Researcher: What is the starting design, and how does it sit? The target is a YqaJ viral recombinase domain-containing protein from Haemaphysalis longicornis, possibly a single domain of it.

Target: MHGLLEIKCPYSQKGKSVSQIAEPFYMVKDHQGIFKLDRSHDYYFQVLGQMALAGLSWTDFAVFSDQFMIVERIRFCEQDWAVERPKLDNFFFSVLLPYLAKKCDKRGNAEFASQEKHTLCCKFTLQAQRCQIGT

Starting minibinder: SIKEIMPELQELFNDALDEIIAEAFKKVDDEESREKANKKIEEYKRYMKLALRFFFVLLSQLQQ

Folding the sequences together gives this model.
Amino acid sequence: MHGLLEIKCPYSQKGKSVSQIAEPFYMVKDHQGIFKLDRSHDYYFQVLGQMALAGLSWTDFAVFSDQFMIVERIRFCEQDWAVERPKLDNFFFSVLLPYLAKKCDKRGNAEFASQEKHTLCCKFTLQAQRCQIGT
Amino acid sequence: SIKEIMPELQELFNDALDEIIAEAFKKVDDEESREKANKKIEEYKRYMKLALRFFFVLLSQLQQ
Repeated sequence: MHGLLEIKCPYSQKGKSVSQIAEPFYMVKDHQGIFKLDRSHDYYFQVLGQMALAGLSWTDFAVFSDQFMIVERIRFCEQDWAVERPKLDNFFFSVLLPYLAKKCDKRGNAEFASQEKHTLCCKFTLQAQRCQIGT
Repeated sequence: SIKEIMPELQELFNDALDEIIAEAFKKVDDEESREKANKKIEEYKRYMKLALRFFFVLLSQLQQ
């Protein structure tokens, strides 16, 4: 299997036929009147990233409600991922990881308020640093 | 298991995001700077969701 299935069941559209879909919505009509996932919506970037990280070439994005079903096969777009991957890497390694590393002081704070959260933070930081450096 | 720690990992990331936003945008005073900050906040929220998935993939690869 070379793809994913992503299912959304929007409560906001319950009881509506496809012709009654209320805007704003993440499924938008193209020039031919066919519903497509809005490429600027967070759902698109989520499935784009999922395909990239899993090495998969497509996702069937299915929207189910009691009176309609819309399915779009979204193919992995290397161009879109090439734009997004550097932004994700920059956020992860320049914003998130430095913060977590500071919070996971080598000593003293490990047993402060929640040892389980502190342990998780330190484990995450160590493993992410390994991935950044390689080996 | 990873399924058991995912809620705590998500909470850790959400707490981290709140603190990063609060520190990074502490000095925002005028309306133009506030609008730019809000746009940046939405970008950070987007990438935090992806960072959770990135971490999960990394853990899976290291266990292999």

Modeller: Every structure and outcome here comes from a prediction, not from a laboratory measurement. The binder lays two helices across a largely helical, hydrophobic surface. Helix 1 meets target L96, Y99, L120 and F124, with acidic side chains reaching K103 and K117. Helix 2 covers target L53, L88, F91 and F92.

Researcher: What does M48V/K49Y/R53S do?

Modeller: It scores far above the start and becomes the reference. In helix 2, V48 keeps target F91 but loses L96. Y49 gives up lysine's salt bridge to target D42 and only grazes Q46, while S53 trades a hydrogen bond with target Q50 for contact with L53. Binder A16 and L50 gain target L100 and L53, respectively. Shedding long side chains may let the helices settle closer, but no single substitution can be credited.

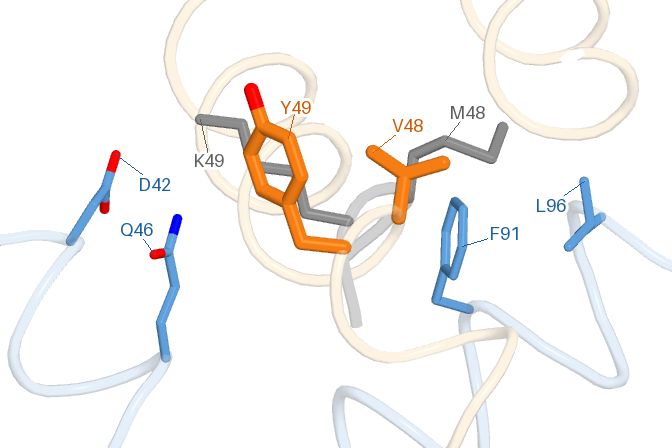
M48V and K49Y beside target D42, Q46, F91 and L96, with old side chains gray, new ones orange and target residues blue. Throughout, dashed lines are the polar contacts of just the one model drawn; the description keeps to bonds found in a majority of the models.

Researcher: And L12I/S53E?

Modeller: That scores below the reference. In helix 1, isoleucine keeps target L120 and C121 and gains K117, but loses L100 and F112. E53 hydrogen-bonds to target Q50, which perhaps cannot repay the lost hydrophobic contact.

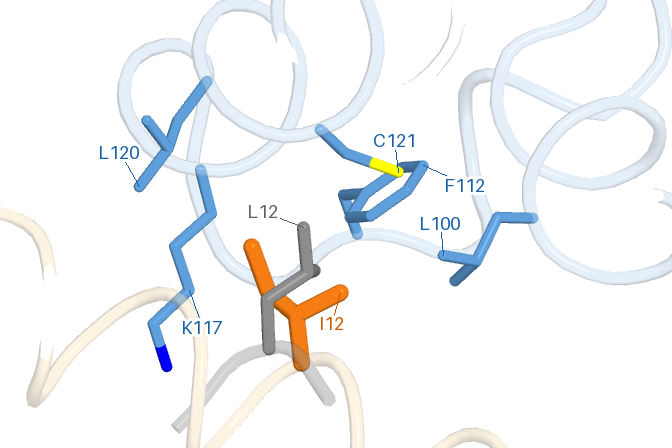
L12I among target L100, F112, K117, L120 and C121.

Researcher: What about L12I/Y47N?

Modeller: It is predicted to diminish binding sharply, and the binder cannot be placed reliably. In the reference, Y47 of helix 2 hydrogen-bonds to target E84 and rests against K87, L88 and F91. Asparagine probably lacks the reach and ring surface to do both jobs.

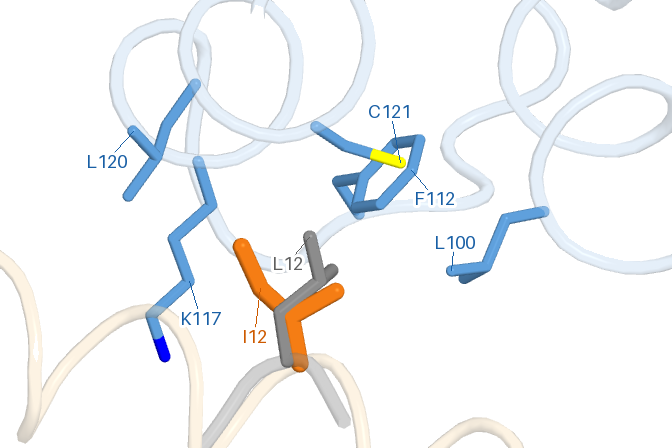
L12I with target L100, F112, L120 and C121.

Researcher: How does L12I/D15E/L59I fare?

Modeller: It is computed to be unfavorable, although E15 forms a salt bridge with target K117 and I59 extends from Q127 to F124, A128 and C131. I12 again misses target L100 and F112, suggesting that leucine, which branches farther from the backbone, fits better.

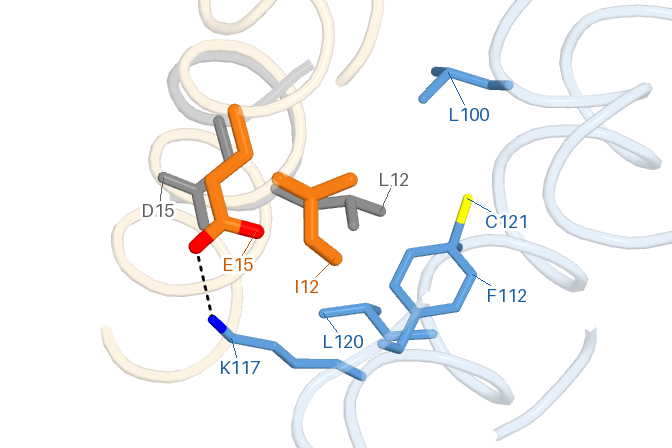
L12I and D15E near target L100, F112 and K117.

Researcher: Next, L9I/F13H?

Modeller: This design scores far below the reference. Binder L9 lies against target L120 and F124, and F13 against L96, L100 and F124. Neither replacement holds a lasting contact, and the binder moves. Polar histidine is likely a poor match for this oily patch.

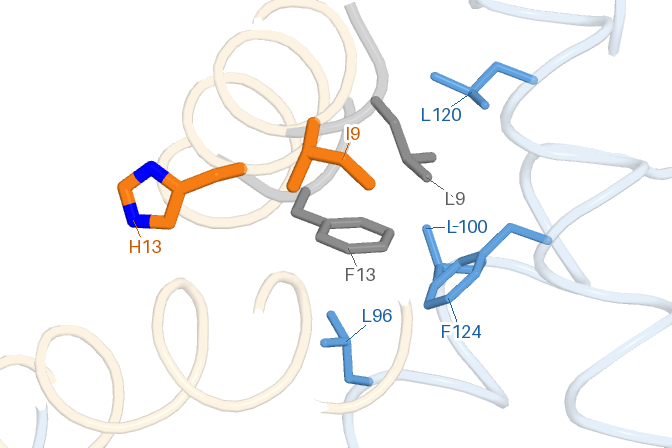
F13H and L9I beside target L96, L100, L120 and F124.

Researcher: What happens with R46E/A51Y/F55G in helix 2?

Modeller: It is computed to be highly unfavorable, with no dependable placement. R46 pairs with target D42 and E84, which would repel glutamate. Tyrosine may crowd the space where A51 skims target F91, F92 and L96. Glycine removes the ring that contacts target F92, F124, Q127 and A128. Any of these could be responsible.

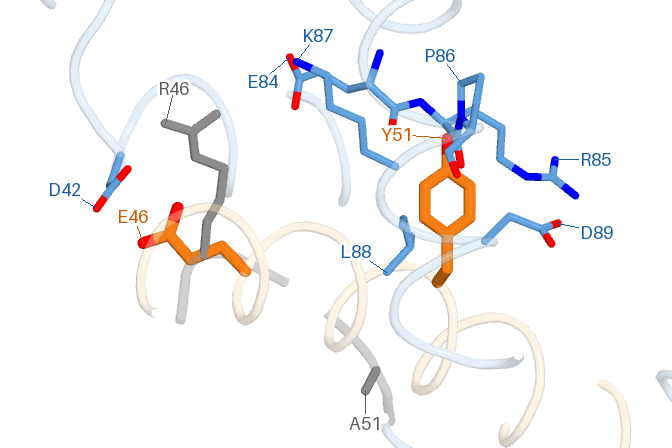
A51Y and R46E, laid onto the earlier design's pose, near target D42, E84, K87 and L88.

Researcher: And E19F/L59Q?

Modeller: Predicted binding diminishes greatly, and the binder's position becomes uncertain. Phenylalanine cannot reproduce E19's hydrogen bond to target Y99 or its salt bridge to K103. Glutamine also puts a polar group where L59 meets target Q127, so the cause is unresolved.

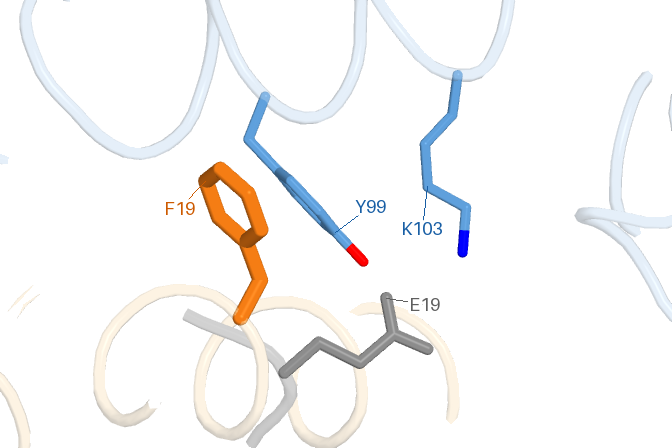
E19F beside target Y99 and K103.

Researcher: What does I2E/Y47W/L50Q give?

Modeller: A design scoring far below the reference. Position 2 stays off the interface. W47 retains only target K87, losing the E84 hydrogen bond, and Q50 abandons leucine's site among target G49, Q50, L53 and L88 for F45. The binder sits differently, plausibly because both helix 2 anchors are disturbed.

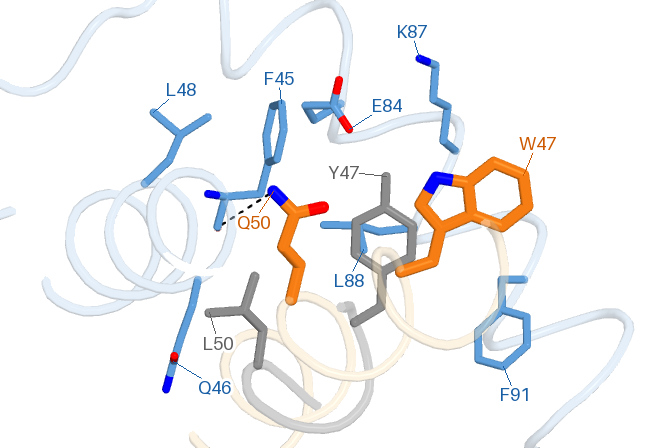
Y47W and L50Q near target F45, Q46, E84, K87, L88 and F91.

Researcher: How about I20V/Y47D/F55Y?

Modeller: That is computed to be very unfavorable, and no trustworthy arrangement emerges. Valine shortens the side chain meeting target V95 and Y99, aspartate would face the negative charge of target E84, and Y55 brings a hydroxyl into mostly nonpolar surroundings. Their effects cannot be separated.

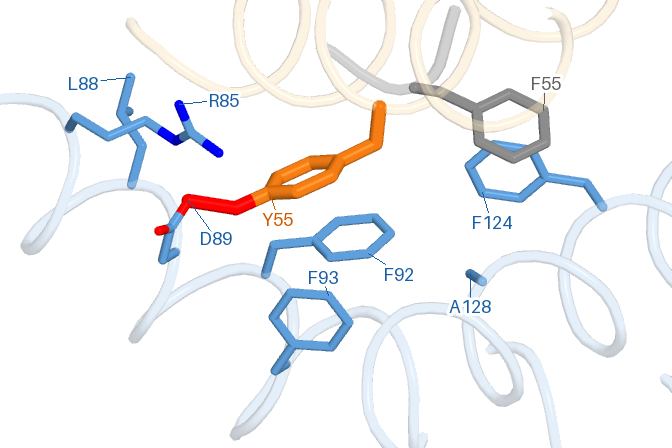
F55Y among target L88, D89, F92, F93, F124 and A128.

Researcher: Then F13H/L62W?

Modeller: It scores well below the reference, by a large margin. Near the end of helix 2, W62 touches target C131 where leucine touches R130. H13 again disengages, the binder moves, and its L9 loses target L120 and F124. The repetition points toward histidine as the problem.

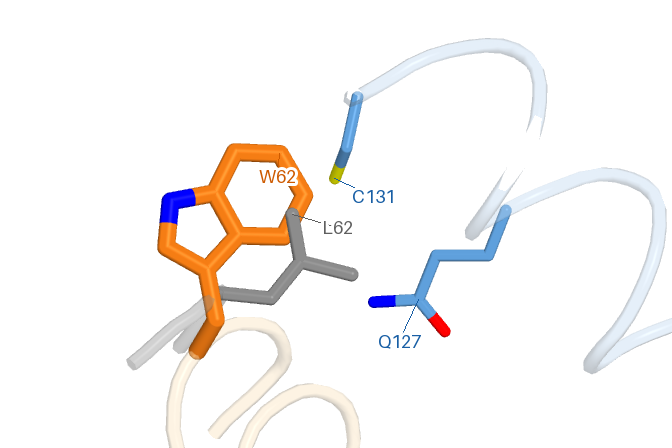
L62W near target Q127 and C131, with the old binder laid onto the new pose.

Researcher: And Y49I/F55D/L58E?

Modeller: It is predicted to diminish binding greatly. I49 contacts target Q46 more fully, but D55 loses all of phenylalanine's partners. E58 only brushes target C131, whereas leucine also reaches F92 and F93. Burying carboxylates against these rings is probably too costly.

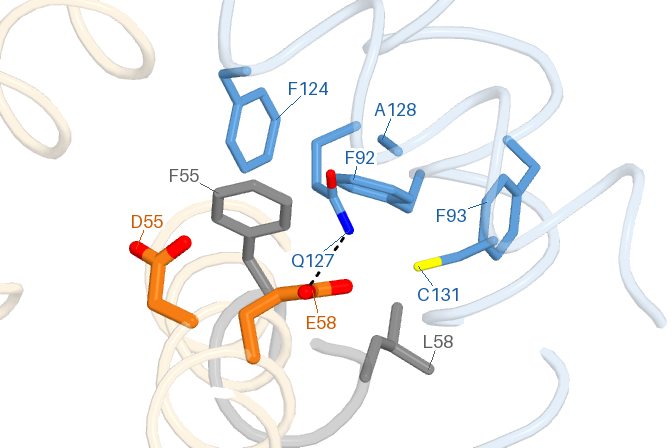
F55D and L58E near target F92, F93, F124 and C131.

Researcher: What about V48L/V57F?

Modeller: This is predicted to boost binding, and it becomes the reference. Both larger side chains keep their partners, L48 with target F91 and F57 with target L53. Binder L17 gains target F91, while L59 loses Q127. Fuller hydrophobic coverage may explain the gain, though neither substitution is tested alone.

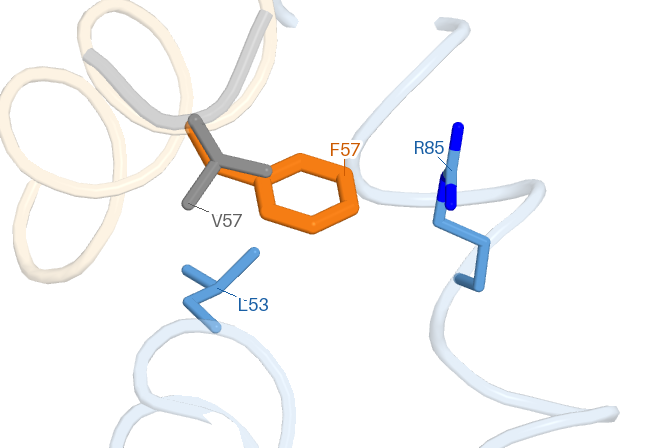
V57F beside target L53 and R85.

Researcher: How does E8N/K39A/S53E compare?

Modeller: It scores about level with the reference, which stays. Position 8 skims target L120 either way, position 39 remains away from the target, and E53, like serine, only grazes target Q50 and L53. These positions seem tolerant, which further implicates L12I in the earlier L12I/S53E loss.

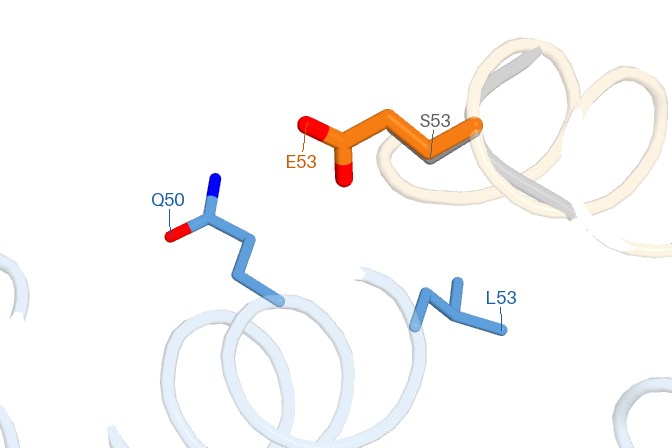
S53E beside target Q50 and L53.

Researcher: And E8N/A51L?

Modeller: That is computed to be strongly unfavorable. N8 hydrogen-bonds to target E116 and L51 presses against target L88, F91 and F92, yet binder A16 loses target L100 and F54 loses R85. Since E8N is tolerated in the previous design, leucine probably wedges the surfaces apart.

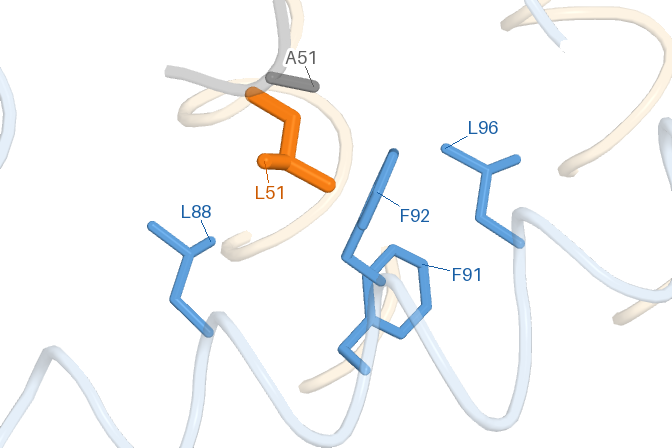
A51L among target L88, F91, F92 and L96.

Researcher: What does L17M/F55K/F57R do?

Modeller: It scores far below the reference. M17 preserves contact with target F91, but K55 retains only F124, and R57 lets go of target L53. Flexible, charged side chains appear to be poor stand-ins for rings on this nonpolar surface.

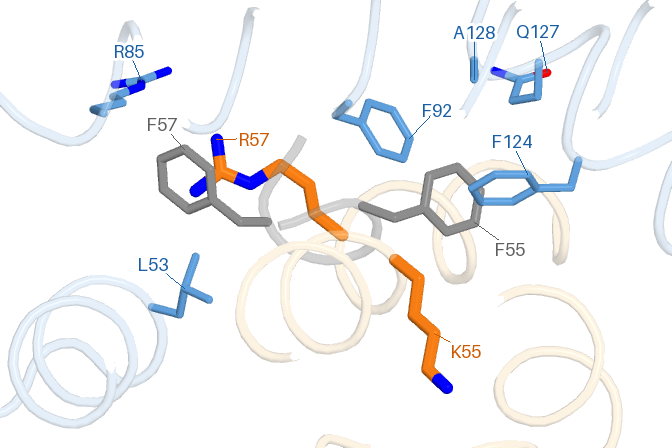
F55K and F57R near target L53, F92, F124, Q127 and A128.

Researcher: And L9R/E11D in helix 1?

Modeller: A large drop in binding is predicted. R9 keeps target L120 but loses F124. The shorter D11 gives up the salt bridge to target K117, although binder D15 takes it over. That compensation makes the charge at position 9 the likelier cause.

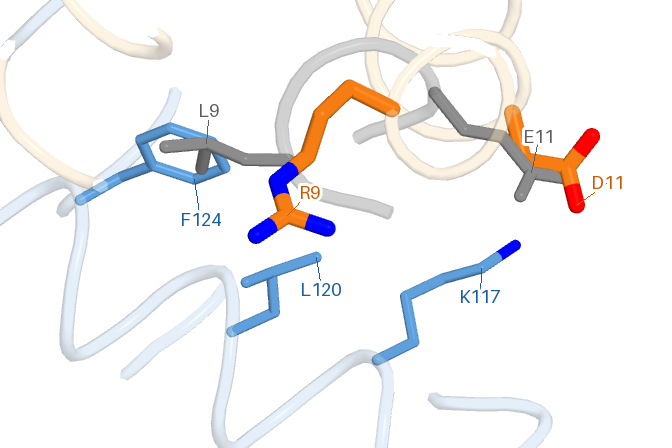
L9R and E11D near target K117, L120 and F124.

Researcher: How does E8N/F55V fare?

Modeller: It is computed to be much less favorable than the reference. N8 again reaches target E116, while V55 holds only F124, losing F92, Q127 and A128. Given the earlier tolerance of E8N, position 55 seems to need size as well as hydrophobicity.

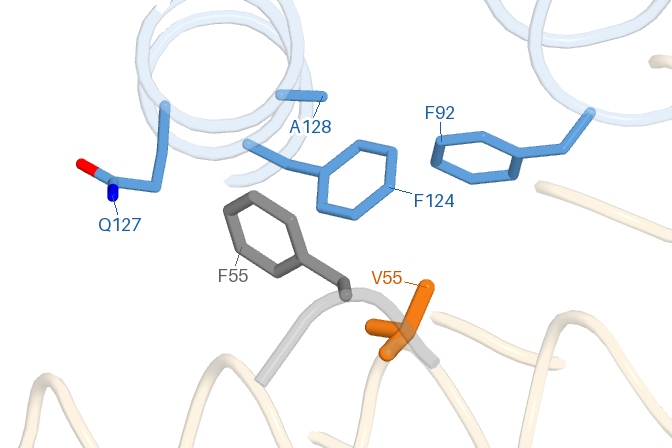
F55V among target F92, F124, Q127 and A128.

Researcher: What about E4R/Y47N?

Modeller: It scores far below the reference and has no reliable placement. Binder E4 makes no lasting target contact, so the likelier cause is losing Y47's ring and its hydrogen bond to target E84.

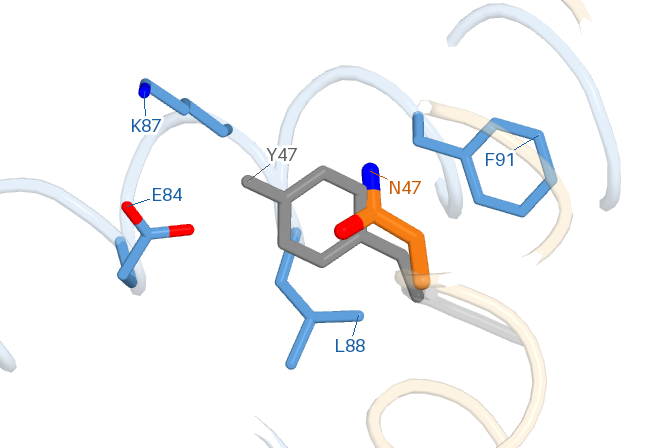
Y47N beside target E84, K87, L88 and F91.

Researcher: Which design is best overall?

Modeller: The one from V48L/V57F, which carries M48L/K49Y/R53S/V57F relative to the start. It scores far above the start, with a confidently predicted interface.

Final design: SIKEIMPELQELFNDALDEIIAEAFKKVDDEESREKANKKIEEYKRYLYLALSFFFFLLSQLQQ

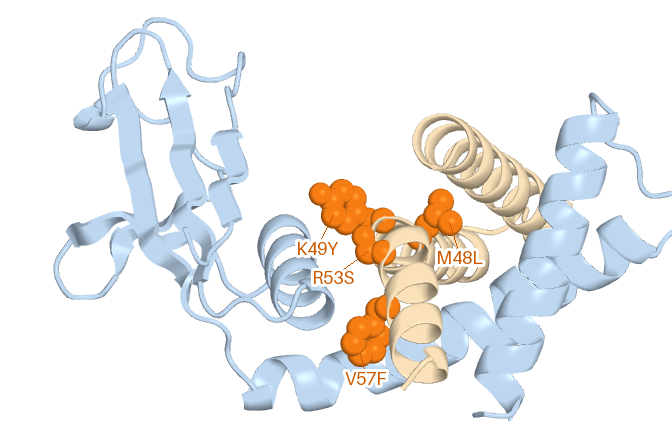
The whole final complex, with the target pale blue, the binder pale orange and side chains differing from the start as orange spheres.

Researcher: So what does this target want from a binder?

Modeller: The predictions favor a continuous hydrophobic face across both helices. Binder L9, L12 and F13 cover the patch around target L100, L120 and F124. On helix 2, L50, F54, F55 and L58 span target L53, L88, F92 and F93, with F55 also reaching F124. Nonpolar L48 and F57 are favored as a pair, while position 51 appears to need a small side chain.

Around that face, the predictions favor keeping tyrosine at 47 for target E84 and F91, arginine at 46 for target D42 and E84, and glutamates at 11 and 19 for target K117 and K103. Positions 8, 39 and 53 look more forgiving. Designs fare worse with charged or polar residues in the hydrophobic face, isoleucine at 12, bulk at 51, or replacements for Y47 or F55, though these substitutions always come with others, so individual blame remains an inference.